# Substitutions in a minibinder against an NfeD-like domain

The target is an NfeD-like C-terminal domain-containing protein from Bacteroidales.

Target sequence: MVIRARSFNKVALKTDVDSKLTSSRDLGIEPGDEGITLSRLAPIGKARIKGITVEAKSMDELIDENTPVEVLRVDGYNVLVKRKEQTDIHA

Starting binder: SDEEIEALAKEVLDRIRSLENDPEFRRALDDLLRDYPNYGFSFDKQGNRIRKVMKEASPEEKLEYLRNLRRLLPFIVDLVEEHAAAKAAQQ

In silico complex, binder last:
Amino acid sequence: MVIRARSFNKVALKTDVDSKLTSSRDLGIEPGDEGITLSRLAPIGKARIKGITVEAKSMDELIDENTPVEVLRVDGYNVLVKRKEQTDIHA
Amino acid sequence: SDEEIEALAKEVLDRIRSLENDPEFRRALDDLLRDYPNYGFSFDKQGNRIRKVMKEASPEEKLEYLRNLRRLLPFIVDLVEEHAAAKAAQQ
């Protein structure tokens, strides 16, 4: 069942993403995969995930360059990430 | 220019307020974040970040941030709508 009951003014979101371009999902990027930012995500930038450079988005924080990240969701060319939790910090 | 920055900031803030003031959107967003709390989105965090950027960033950084935030908002709307559609399909 396809539901289109709500539209929250997202016209710009419906760009043509079904062209000949290769999506991040087609390249095998999945939730839980790890990577590193290649630029600042403010809140959009570049990250390297599985050796592939992709555009990455962060909903929560600005993420500095060269920061470990985890993939939360892949949606066509959209790769949502979060900063990977640091476990070994000594001041 | 300063005029471009202020116009873009107004556009982005108006869009954020429109979403924040929409009770259906807020309920749907809360439902999404209940199921995916690690997405971490918050209207308060976005507002605080915009204010900090407008006070502290260079003109180039302001434009980059605001343009990227403008692109992020439709992505958030799409995620909220997709999640709401998936929940309804379980009926």

All structures and binding changes here are computed predictions, not experimental observations.

## Tyr65Gln

Against the target, Tyr65Gln makes for a far worse predicted binder than the starting design, our initial template. Tyr65, in the binder's helix 4, rests against target Pro43 and Leu62, while the glutamine variant has no reliable docked position. A flexible amide is probably a poor replacement for a ring on this nonpolar patch. The template stays as it is.

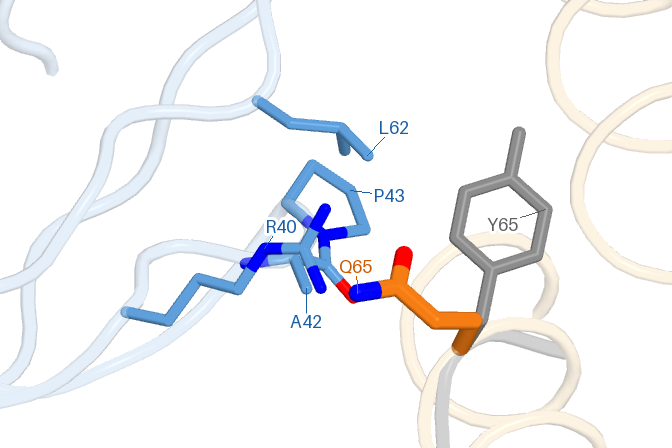
Tyr65Gln, with the old side chain in gray, the new one in orange, and target Arg40, Ala42, Pro43 and Leu62 in blue. Only one of the repeated predictions is pictured each time, with dashes for its possible hydrogen bonds; a bond that most other predictions lack is treated as absent in the text.

## Leu19Val/Tyr65Glu

The way I read the prediction, Leu19Val/Tyr65Glu is a large loss for binding. No convincing complex forms. Binder Leu19, in helix 1, has no steady target contact, whereas Glu65 would put a charge where tyrosine covers target Pro43 and Leu62. I suspect the glutamate, though the valine may contribute, and neither is kept.

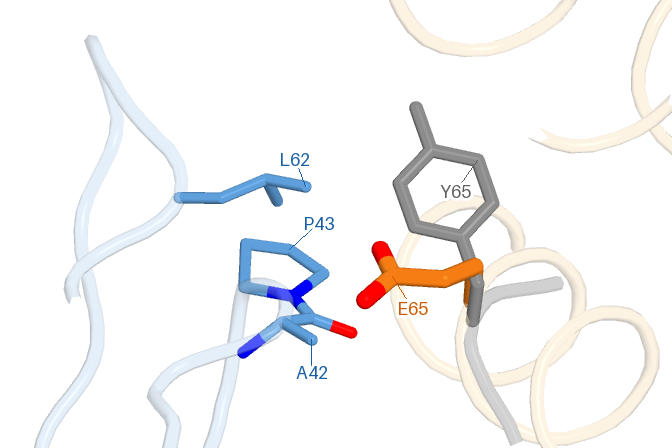
Tyr65Glu with target Ala42, Pro43 and Leu62.

## Arg15Val/Leu19Phe

Following Arg15Val/Leu19Phe, the modelled complex shows severely impaired binding. Neither helix 1 residue consistently touches the target in the template, so contacts don't explain why the binder loses its defined placement. Valine's weak helix preference or phenylalanine's bulk might disturb the binder's own fold. The pair is dropped.

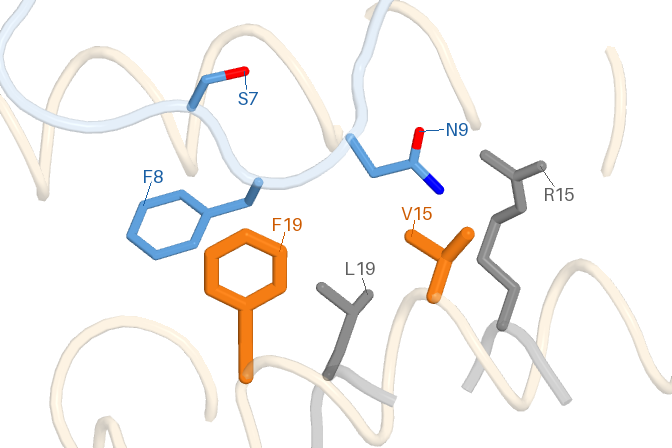
Arg15Val/Leu19Phe with target Ser7, Phe8 and Asn9.

## Leu72Gln/Leu79Asn

The binder is changed by Leu72Gln/Leu79Asn, and what follows for predicted binding is major impairment. Along helix 4, Leu72 lies against target Pro43 and Lys57, and Leu79 against target Arg73. Lysine and arginine have long hydrocarbon stems that suit leucine, so polar amides plausibly weaken this packing, though their separate effects are unknown. The variant doesn't dock reliably, and both leucines stay.

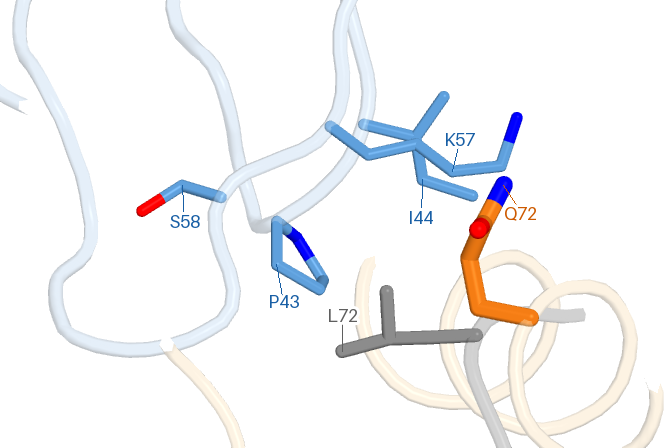
Leu72Gln with target Pro43, Ile44, Lys57 and Ser58.

## Tyr39Asp/Gln46Arg

A note on Tyr39Asp/Gln46Arg: it greatly weakens predicted affinity. Tyr39, in a binder loop, nestles against target Met59, Leu72, Arg73 and Leu80, while Gln46 in helix 3 hydrogen bonds to the backbone of target Met59. Aspartate cannot cover that largely hydrophobic surface, and arginine differs from glutamine in reach and bonding geometry. Either could explain the lack of a settled complex, and the template takes neither.

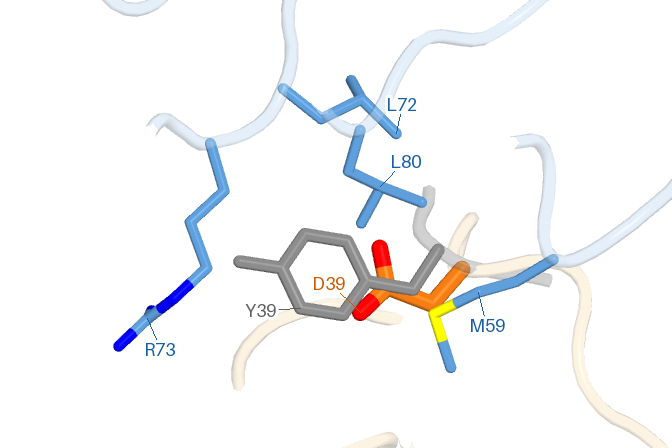
Tyr39Asp with target Met59, Leu72, Arg73 and Leu80.

## Glu81Met

If Glu81Met is made, binding is expected to be much poorer. Binder Glu81 sits in helix 4 without a steady partner on the target, yet the methionine variant cannot be placed with confidence. The contacts offer no explanation, and glutamate stays.

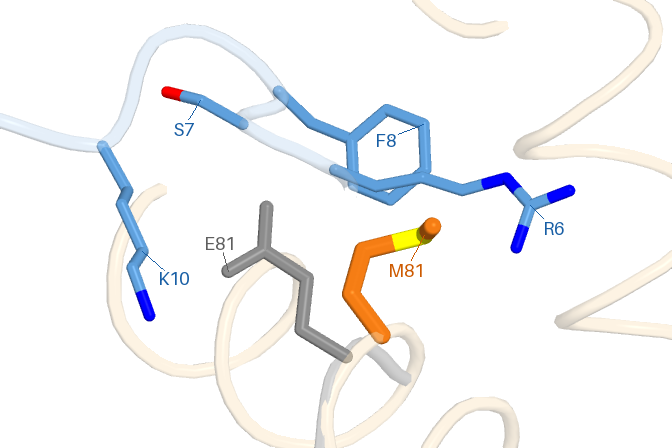
Glu81Met with target Arg6, Ser7, Phe8 and Lys10.

## Glu81Phe

Glu81Phe makes for a far worse binder in the prediction. Again no clear binding mode emerges, and the template is unchanged. Since flexible and aromatic hydrophobes fare alike, I infer that glutamate's charge or polarity matters here, even without a lasting contact.

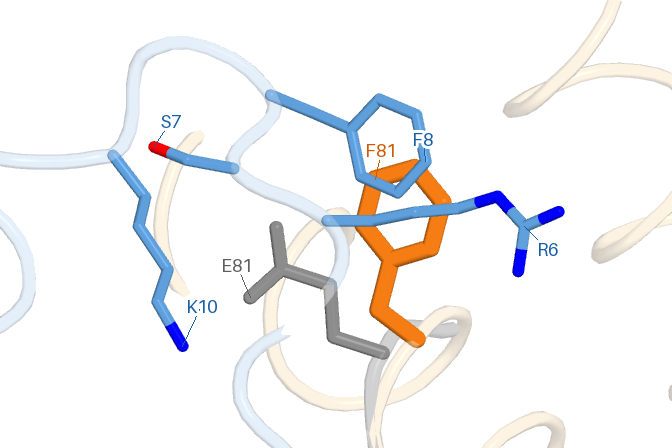
Glu81Phe with target Arg6, Ser7, Phe8 and Lys10.

## Asn68Tyr/Val77Ile

As I see it, Asn68Tyr/Val77Ile is a heavy loss for computed binding. In helix 4, Asn68 fits against target Ala42 and Ile44 and hydrogen bonds to their backbone, while Val77 makes no regular target contact. Tyrosine may be too large for so close an approach, although the isoleucine can't be cleared of blame. Docking becomes uncertain, and both are discarded.

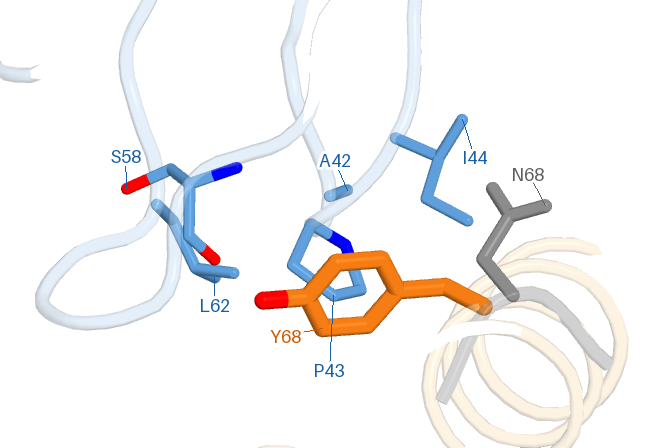
Asn68Tyr with target Ala42, Pro43, Ile44, Ser58 and Leu62.

## Lys45Ser/Leu69Glu

After Lys45Ser/Leu69Glu, the complex shows sharply impaired predicted binding. Lys45 in helix 3 forms a salt bridge with target Asp60, which serine cannot reproduce. Leu69 in helix 4 only grazes target Pro43, but a charge beside that nonpolar ring could be costly too. The variant finds no dependable orientation and is not carried forward.

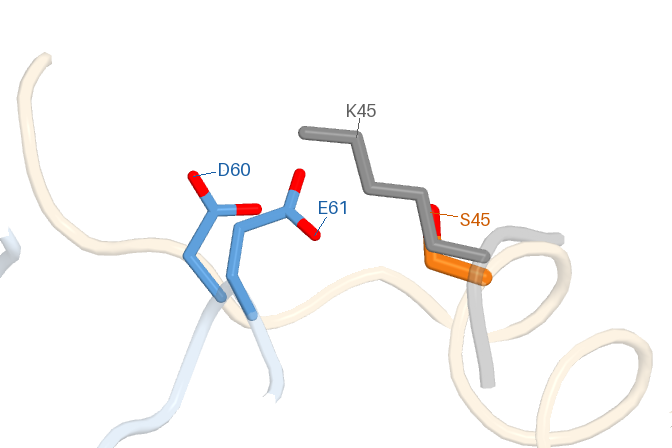
Lys45Ser with target Asp60 and Glu61.

## Asp78Glu

The binder is changed by Asp78Glu, and the predicted result is enhanced binding. Neither side chain at this helix 4 position holds a steady target contact, so the interface doesn't explain the gain. Glutamate keeps the charge and generally favors helices more than aspartate, which may steady this one. This variant becomes the template.

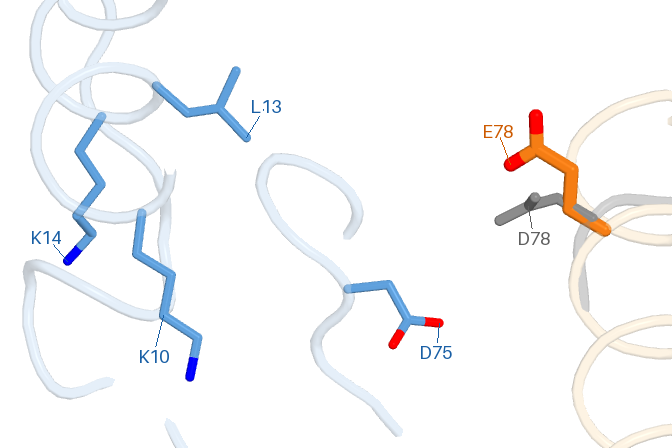
Asp78Glu with target Lys10, Leu13, Lys14 and Asp75.

## Phe41Leu/Phe75Ser

As for Phe41Leu/Phe75Ser, it leaves modelled affinity far below the new template's. The binder's loop residue Phe41 touches target Met59, and Phe75 in helix 4 lies across target Lys57, Asn78 and Leu80. Removing both rings leaves no credible complex, presumably because too much packing surface is gone. Both phenylalanines are retained.

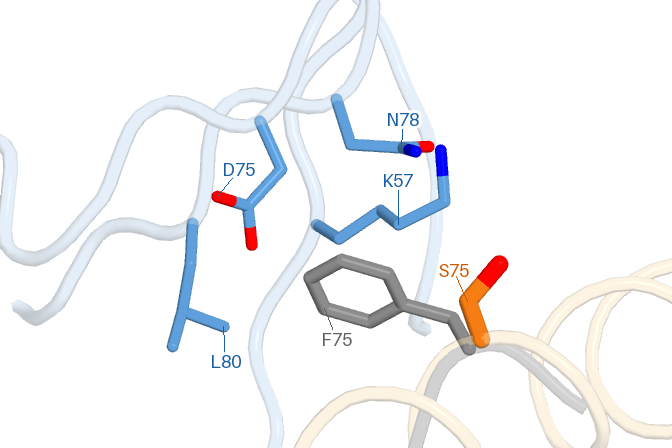
Phe75Ser with target Lys57, Asp75, Asn78 and Leu80.

## Arg49Met

With Arg49Met, binding is predicted to be better. Arg49 in helix 3 hydrogen bonds to the backbone of target Asp60 and leans on target Glu61 and Leu62. Methionine gives up the bond but packs along that whole stretch, suggesting that fit matters more here than positive charge, despite the acidic neighbors.

Elsewhere, binder Tyr39 gains a hydrogen bond to target Arg73, and binder Tyr65 reaches target Ala42. Binder Lys45 trades its salt bridge with target Asp60 for packing, and binder Ile76 loses touch with target Met59. Met49 joins Glu78 in the template.

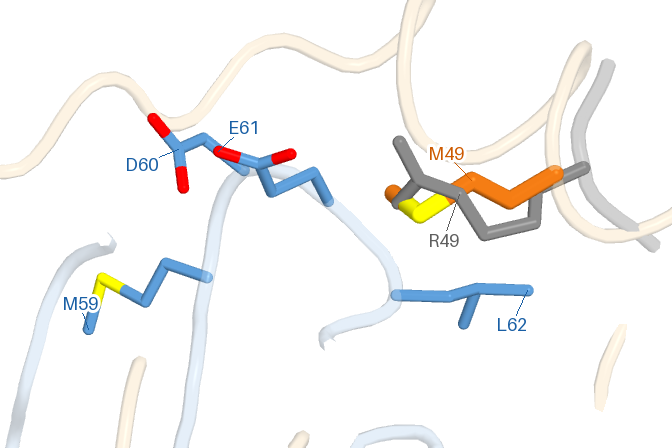
Arg49Met with target Met59, Asp60, Glu61 and Leu62.

## Ala57Glu

Against the target, Ala57Glu makes for a much worse modelled binder. Ala57 lies in a binder loop with no persistent target contact, so the loss of reliable docking has no direct explanation. The loop may not tolerate a larger, charged residue, and the template keeps alanine.

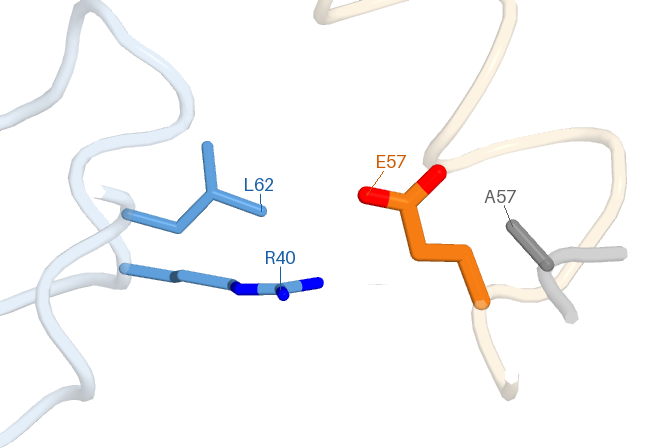
Ala57Glu with target Arg40 and Leu62.

## Met49His/Pro74Asp

The way I see it, Met49His/Pro74Asp is a gain for predicted binding. Binder His49 restores the hydrogen bond to the target's Asp60 backbone and still touches target Leu62, though it no longer packs against Asp60 or Glu61. Binder position 74 has no steady target contact before or after, but removing a proline may regularize helix 4. Either substitution could be responsible.

Binder Lys45 regains its salt bridge to target Asp60, and binder Leu72 and Ile76 pick up target Met59. In exchange, binder Tyr65 leaves target Leu62, binder Asn68 loses its backbone bond to target Ile44, and binder Glu82 loses its salt bridge to target Arg73. Both substitutions enter the template.

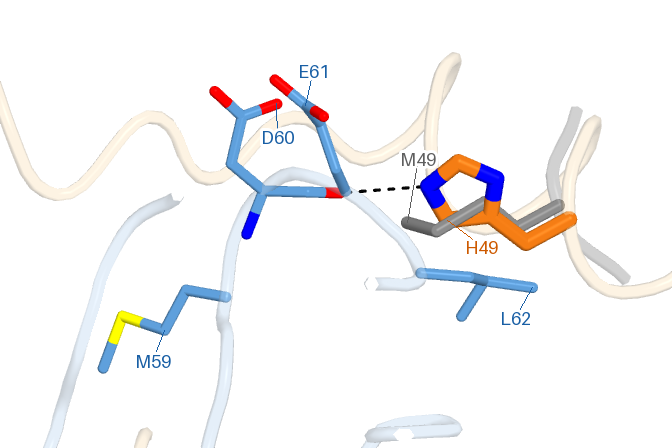
Met49His with target Met59, Asp60, Glu61 and Leu62.

## Tyr65Gln on the updated template

Following Tyr65Gln, this complex shows greatly impaired computed binding. Tyrosine covers target Ala42 and Pro43, whereas glutamine keeps only Ala42 and the binder shifts. That supports the idea that the ring seats the binder against the proline. Tyr65 stays.

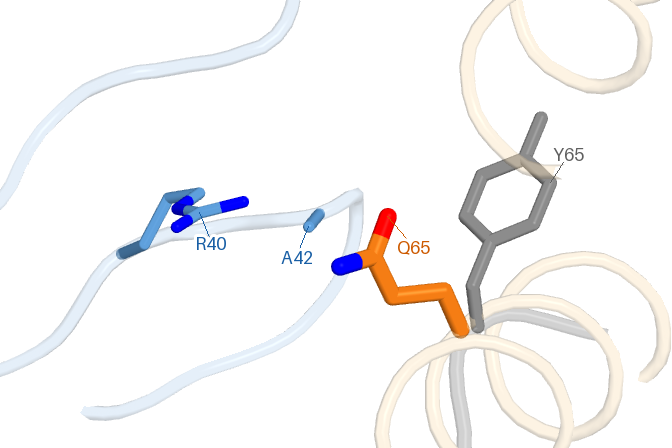
Tyr65Gln with target Arg40 and Ala42.

## Phe41Leu

The binder is changed by Phe41Leu alone, and what follows is a steep fall in predicted binding. Leucine still touches target Met59, but the binder moves on the target. Merely keeping a hydrophobic contact seems insufficient, perhaps because the ring's size and shape position the loop. The substitution is rejected.

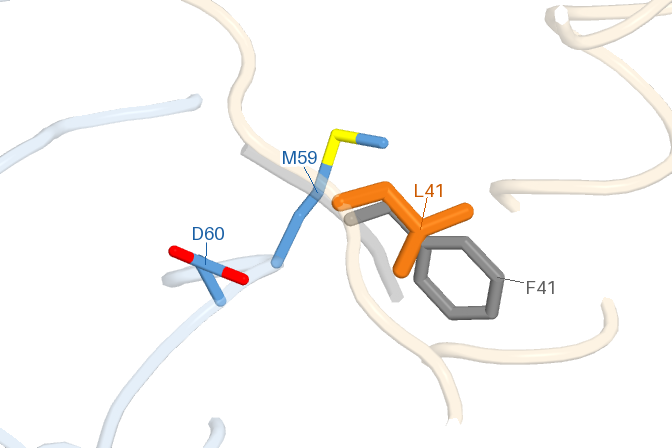
Phe41Leu with target Met59 and Asp60.

## Tyr65Leu

A note on Tyr65Leu: it drastically weakens expected affinity. Without the tyrosine against target Ala42 and Pro43, the binder has no trustworthy placement. Leucine fares badly, as glutamine does, so hydrophobicity alone apparently can't replace this side chain. The template keeps tyrosine.

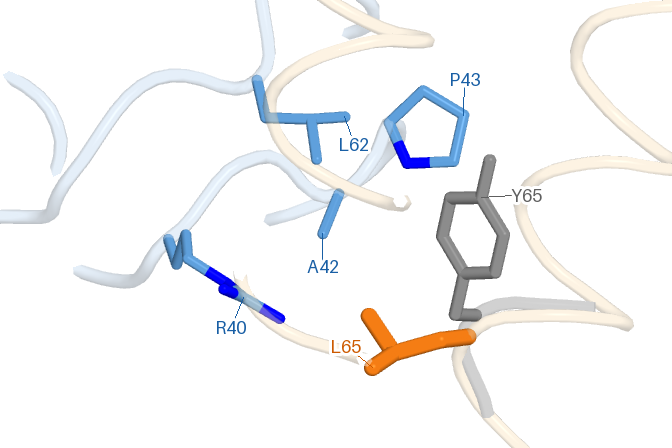
Tyr65Leu with target Arg40, Ala42, Pro43 and Leu62.

## The resulting design and what the target wants

The best design is Arg49His/Pro74Asp/Asp78Glu, which has a confidently modelled interface and is predicted to bind far better than the start.

Final binder: SDEEIEALAKEVLDRIRSLENDPEFRRALDDLLRDYPNYGFSFDKQGNHIRKVMKEASPEEKLEYLRNLRRLLDFIVELVEEHAAAKAAQQ

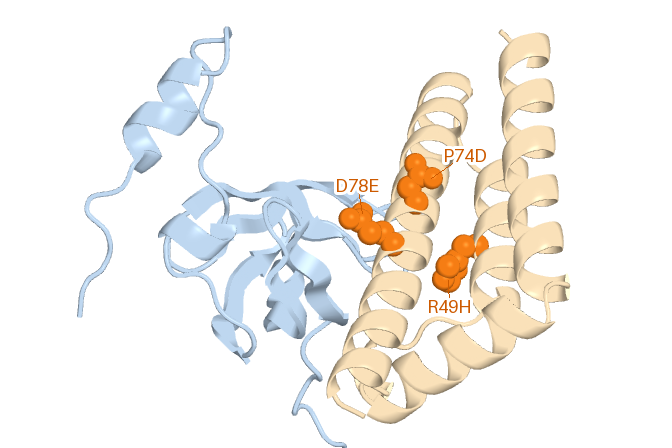
The final complex, with the target in pale blue, the binder in pale orange, and the Arg49His/Pro74Asp/Asp78Glu side chains as orange spheres.

The predictions favor hydrophobic packing around target Met59, supplied by binder Tyr39, Phe41, Leu72, Phe75 and Ile76, together with binder Tyr65 over target Ala42 and Pro43. The case for aromatic rings is strongest at binder positions 41 and 65, where single substitutions are very costly. Evidence for Tyr39, Leu72, Phe75 and Leu79 comes only from paired changes, and Ile76 is untested.

Around that core, the preferred binder meets the target's Met59–Leu62 loop with Lys45 for a salt bridge and Gln46 and His49 for backbone hydrogen bonds. Methionine also beats arginine at binder position 49, so charge appears dispensable there. A compact Asn68 sits against target Ile44, and the untested binder Arg71 pairs with target Glu55.

Away from direct contacts, the predictions favor binder Glu78 and, alongside His49, Asp74 in place of proline, possibly for the sake of helix 4. They argue against making the packing residues smaller or polar, putting hydrophobes at binder position 81 or glutamate at 57, and assuming that a residue without target contacts is free to change.